Shaping a nanobody against a STAS/SEC14 domain protein

The target is a STAS/SEC14 domain-containing protein from Bacteroidota, possibly just one domain of it. Its site is mostly helical, mixing hydrophobic side chains with polar and charged ones.

Target sequence: MKVSHTWIENNIMIEVQGKLDLKVLLEANAFMLTSPKFDLMSYQIFNFLEVESLDISHNEIKVFSMLQKGTMRWNNSVKIAMVAINPQIINGFGFYFSEMRLAGLECELFGNIDEALHWCTG

Starting nanobody: EVQLVESGGGLVQTGGSLRLSCTASGSNSNFVSMGWYRQVPGTQYELVAGIFRARRIGYEDSVKGRFTISRDNAKNTLYLQMNSLKPEDTGMYYCAGVDAETGYYSWGQGTQVTVSS

Numbering is sequential along each chain rather than by an antibody scheme. All structures and effects here are computed, not measured in experiments.

The nanobody's CDR3 lies against target L26, N29, A30, L33 and L67, its CDR2 reaches L33, D39 and W74, and its framework covers the region around M66. Each round modifies the parent, the best design so far.

What happens with F52Y/A100S/G103V?

Result: The trio is predicted to improve binding and becomes the parent. In CDR2, Y52 keeps the old ring's contacts with target L33 and W74. In CDR3, S100 only grazes target T34, as alanine did, while V103 puts a hydrophobic side chain against A30 and F31. Binder V32 and S33 gain contacts, though R53 loses its salt bridge to target D39. No single change can be credited.

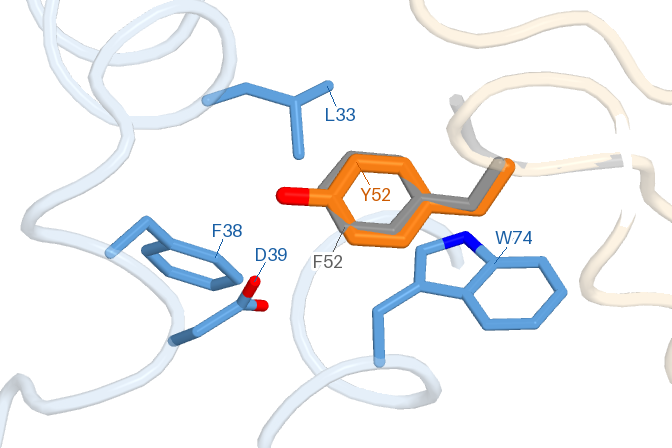
F52Y with target L33, F38, D39 and W74, with the old side chain in gray, the new in orange and target residues in blue. Each close-up shows one of several predicted models, with close polar atoms joined by dashes; the text counts only contacts that most of the models share.

What does Y59D do in CDR2?

Result: Predicted binding is about the same, and the parent stays. Aspartate might be expected to pair with target R73, but it only brushes that residue, and the backbone hydrogen bond from position 59 disappears. Binder R55 replaces R56 as the partner of target D39.

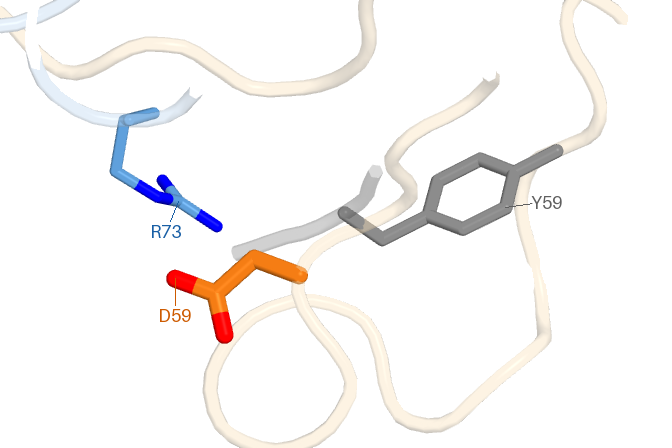
Y59D with target R73.

How does G50V fare in CDR2?

Result: It is a poorer predicted binder and is dropped. Valine rests on target W74, which glycine hardly reached, and binder Y52 gains a hydrogen bond to target D39. However, binder R56 loses its hydrogen bond to the W74 backbone, so the branched side chain may disturb the loop's fit.

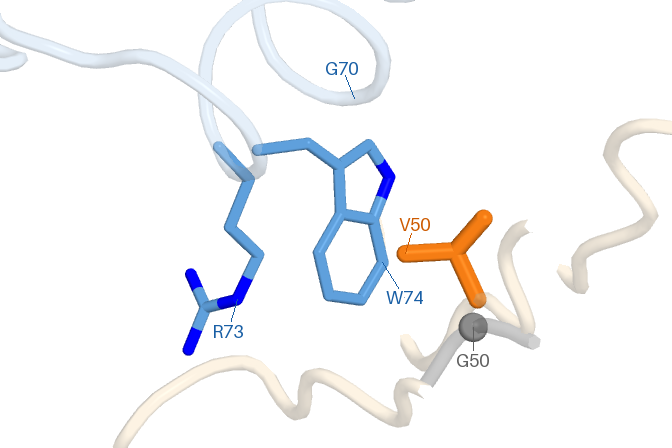
G50V with target G70, R73 and W74.

What about V103I?

Result: Predicted binding is essentially unchanged, so valine stays. Both side chains contact target A30 and F31, and the extra carbon finds no new partner.

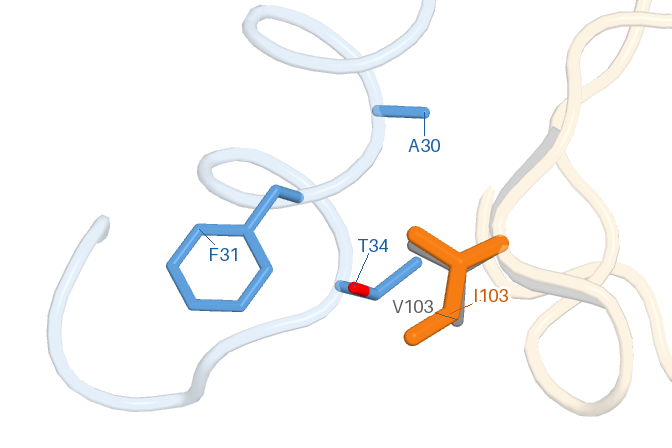
V103I with target A30, F31 and T34.

What follows from G50F/R53Q/R56Y in CDR2?

Result: Predicted binding is far weaker, and the set is discarded. The nanobody cannot be placed reliably, so its new contacts are unknown. In the parent, R53 hydrogen bonds to the backbone of target L33 and S35, while R56 engages D39 and the W74 backbone. Removing both arginines could be costly, as could adding a ring at 50, but these effects cannot be separated.

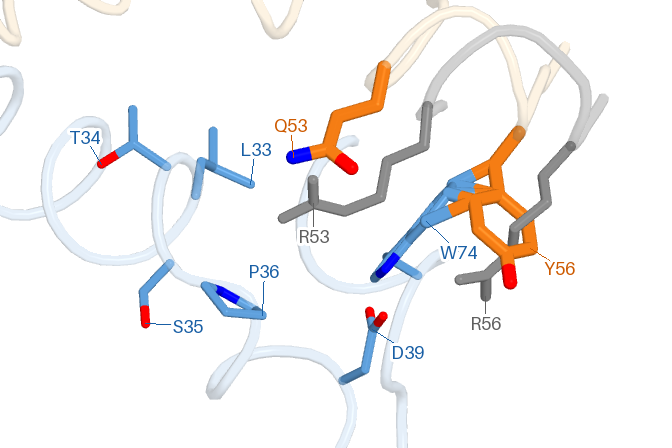
R53Q and R56Y with target L33, T34, S35, P36, D39 and W74.

Does I57R make a difference?

Result: It is predicted to be roughly neutral and is not kept. Either side chain only skims target W74. Binder Y52 and R53 gain interactions with target D39 while S33 loses L33, with no net benefit.

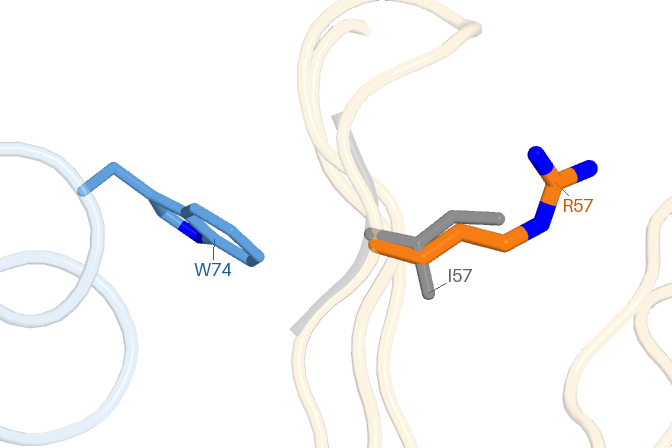
I57R with target W74.

What does Y105W do in CDR3?

Result: It is predicted to stabilize the complex and joins the parent. Tyrosine contacted target L26, N29, A30 and L67, with hydrogen bonds to N29 and T71. Tryptophan keeps the N29 bond and lies against L26, L33 and L67. Its broader ring plausibly covers these leucines better, outweighing the loss of the T71 bond and of binder W107's contact with L26.

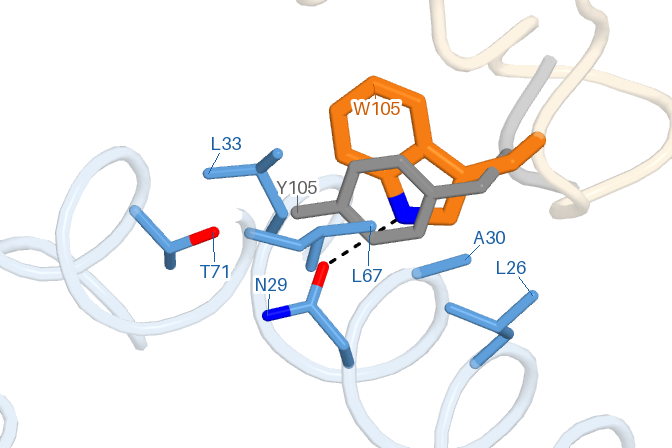
Y105W with target L26, N29, A30, L33, L67 and T71.

And W105I at the same position?

Result: This is predicted to impair binding, so tryptophan stays. Isoleucine touches target L26, N29 and L67, but misses L33 and cannot hydrogen bond to N29. New framework contacts do not compensate. Hydrophobicity alone seems insufficient here.

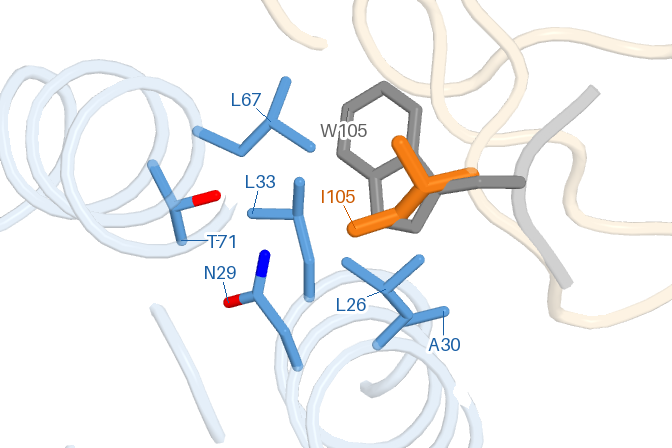
W105I with target L26, N29, A30, L33, L67 and T71.

How does G58Y play out in CDR2?

Result: Predicted binding holds about level, and the parent is retained. Tyrosine lies against target R73 and W74, which glycine scarcely touched, and hydrogen bonds to R73. Binder Y59 loses its backbone bond to R73, perhaps offsetting the gain.

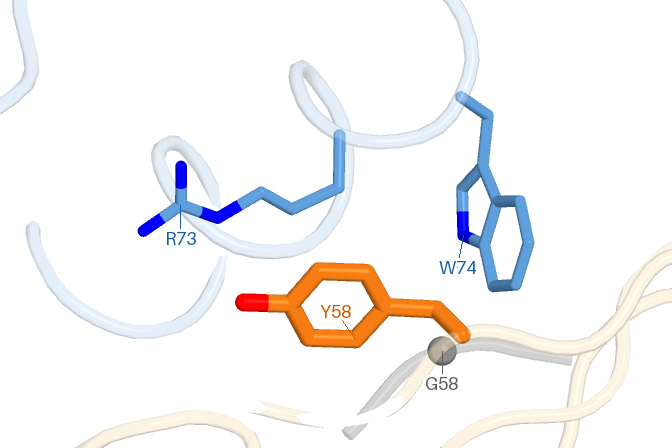
G58Y with target R73 and W74.

What comes of R56V?

Result: It is predicted to destabilize the complex severely and is rejected. Arginine forms a salt bridge with target D39 and lies along W74, whereas the short, uncharged valine makes no consistent contact. Since Y59D lost this salt bridge at little cost, albeit with R55 stepping in, the damage may reflect lost reach to W74 as well as lost charge.

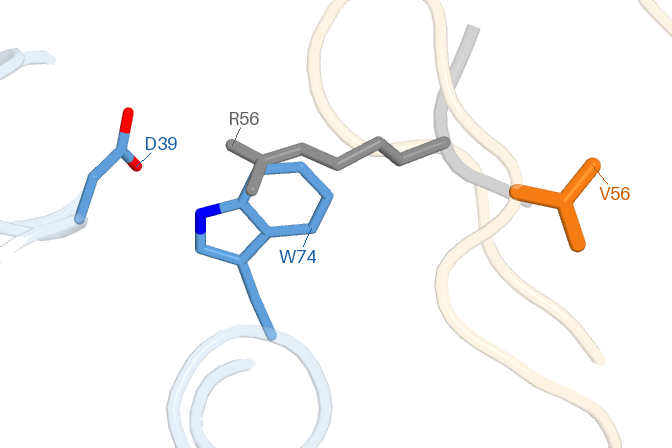
R56V with target D39 and W74.

What about G58S?

Result: Predicted binding hardly moves, so glycine stays. Serine hydrogen bonds to target R73 and touches W74, while binder Y45 loses target V63. As with tyrosine, added contact here brings no clear gain.

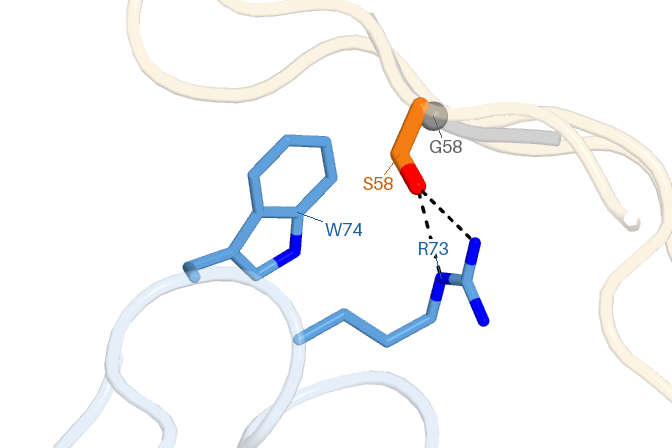
G58S with target R73 and W74.

What does Y104G do in CDR3?

Result: It is predicted to bind about as well as the parent and is not adopted. Both residues only graze target A30, so the ring appears dispensable. Binder W105 trades contact with target L33 for closer contact with N29.

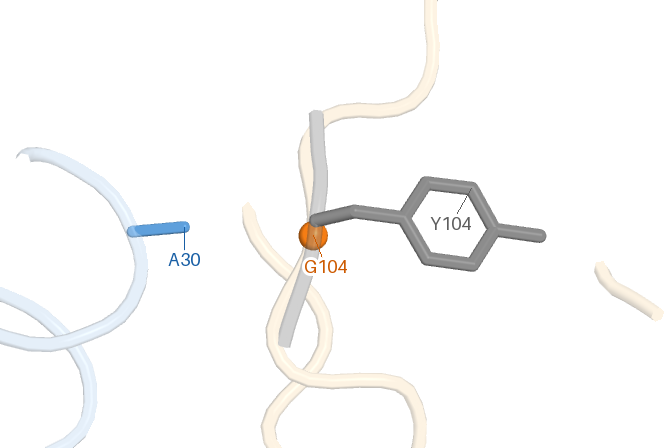
Y104G with target A30.

How does Y52G compare?

Result: It is a much poorer predicted binder, and tyrosine remains. The ring sits against target L33 and W74, and the residue hydrogen bonds to the L33 backbone. Glycine retains only a faint touch on W74, probably leaving a gap between these hydrophobic side chains.

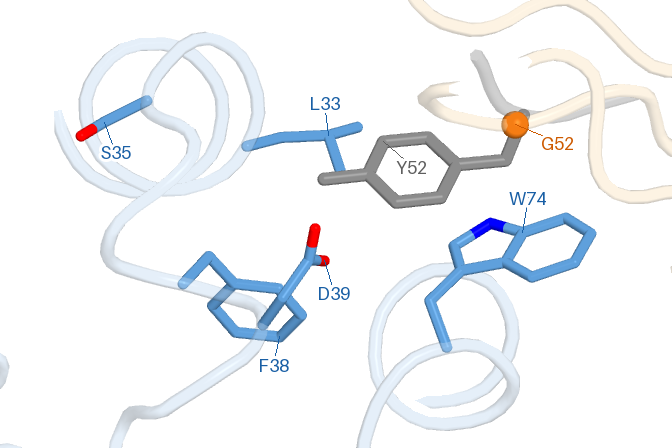
Y52G with target L33, S35, F38, D39 and W74.

What happens with Y104S?

Result: Predicted binding is stronger, and S104 enters the parent. Serine stays at the fringe of target A30, and binder W105 shifts from L33 toward N29. Glycine did the same without benefit, so the contacts do not explain the gain.

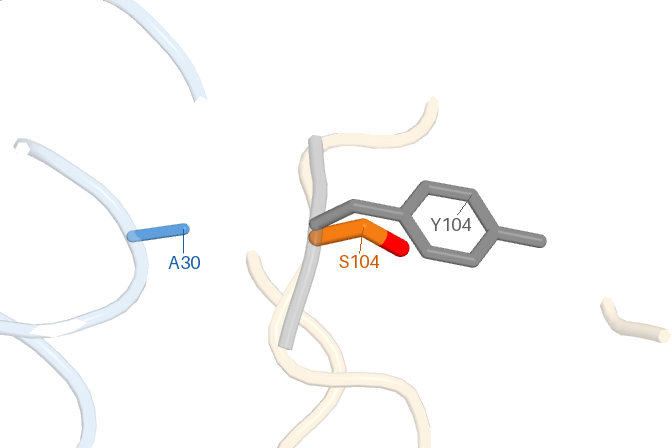
Y104S with target A30.

What is the effect of G50D/I51L/G58Y/D99N?

Result: The combination is predicted to improve binding and is carried forward. D50 contacts target W74, and Y58 covers R73 and W74, where the glycines offered little. L51 has no lasting target contact, and N99 in CDR3 merely brushes T34. Binder Y52 switches its hydrogen bond from the target L33 backbone to D39. G58Y was neutral alone in an earlier parent, and the source of the gain is unresolved. Still, position 50 can evidently hold more than glycine in this setting.

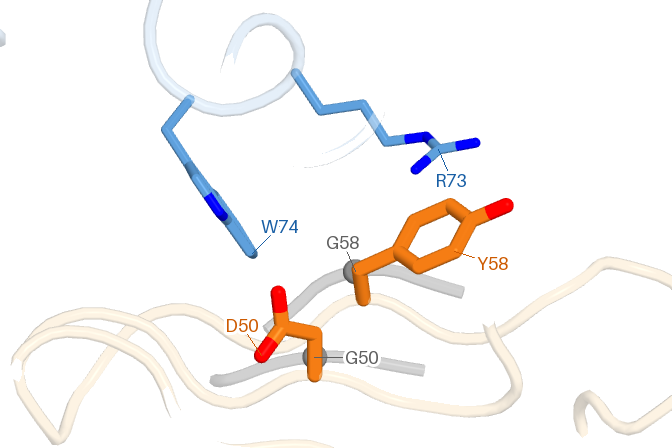
G50D and G58Y with target R73 and W74.

What does Y52M do?

Result: Predicted binding is weaker, so the parent stands. Methionine preserves contact with target L33 and W74 but loses tyrosine's contact and hydrogen bond with D39. A new bond from binder D50 to target W74 does not make up for it. The position seems to favor a ring with a polar tip.

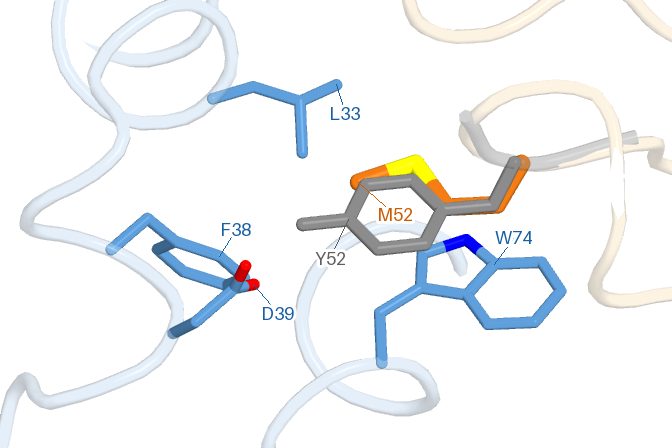
Y52M with target L33, F38, D39 and W74.

The best design carries G50D/I51L/F52Y/G58Y/D99N/A100S/G103V/Y104S/Y105W. It is a far better predicted binder than the starting nanobody, and its interface is modelled with confidence.

Final nanobody: EVQLVESGGGLVQTGGSLRLSCTASGSNSNFVSMGWYRQVPGTQYELVADLYRARRIYYEDSVKGRFTISRDNAKNTLYLQMNSLKPEDTGMYYCAGVNSETVSWSWGQGTQVTVSS

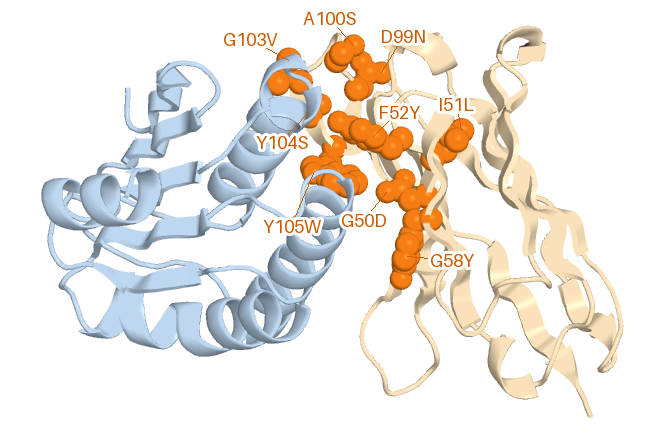
The final complex, with the target in pale blue, the binder in pale orange and side chains that differ from the start as orange spheres.

For this target, the predictions favor large side chains that combine packing with polar bonding. At binder position 105, tryptophan covers target L26 and L67 and hydrogen bonds to N29. At 52, tyrosine spans target L33 and W74 and bonds to D39. At 56, arginine lies along W74 and bonds to its backbone. Binder R53 ends up holding target D39 and the backbone of L33 and S35, although it is never tested alone.

Around these anchors, valine or isoleucine at binder position 103 meets target F31, serine is favored at 104, and framework Y37 and Y45 cover target M66. Single changes at 57, 58 and 59 make little predicted difference. The changes to avoid are glycine or methionine at 52, valine at 50 or 56, isoleucine at 105, and the combination G50F/R53Q/R56Y.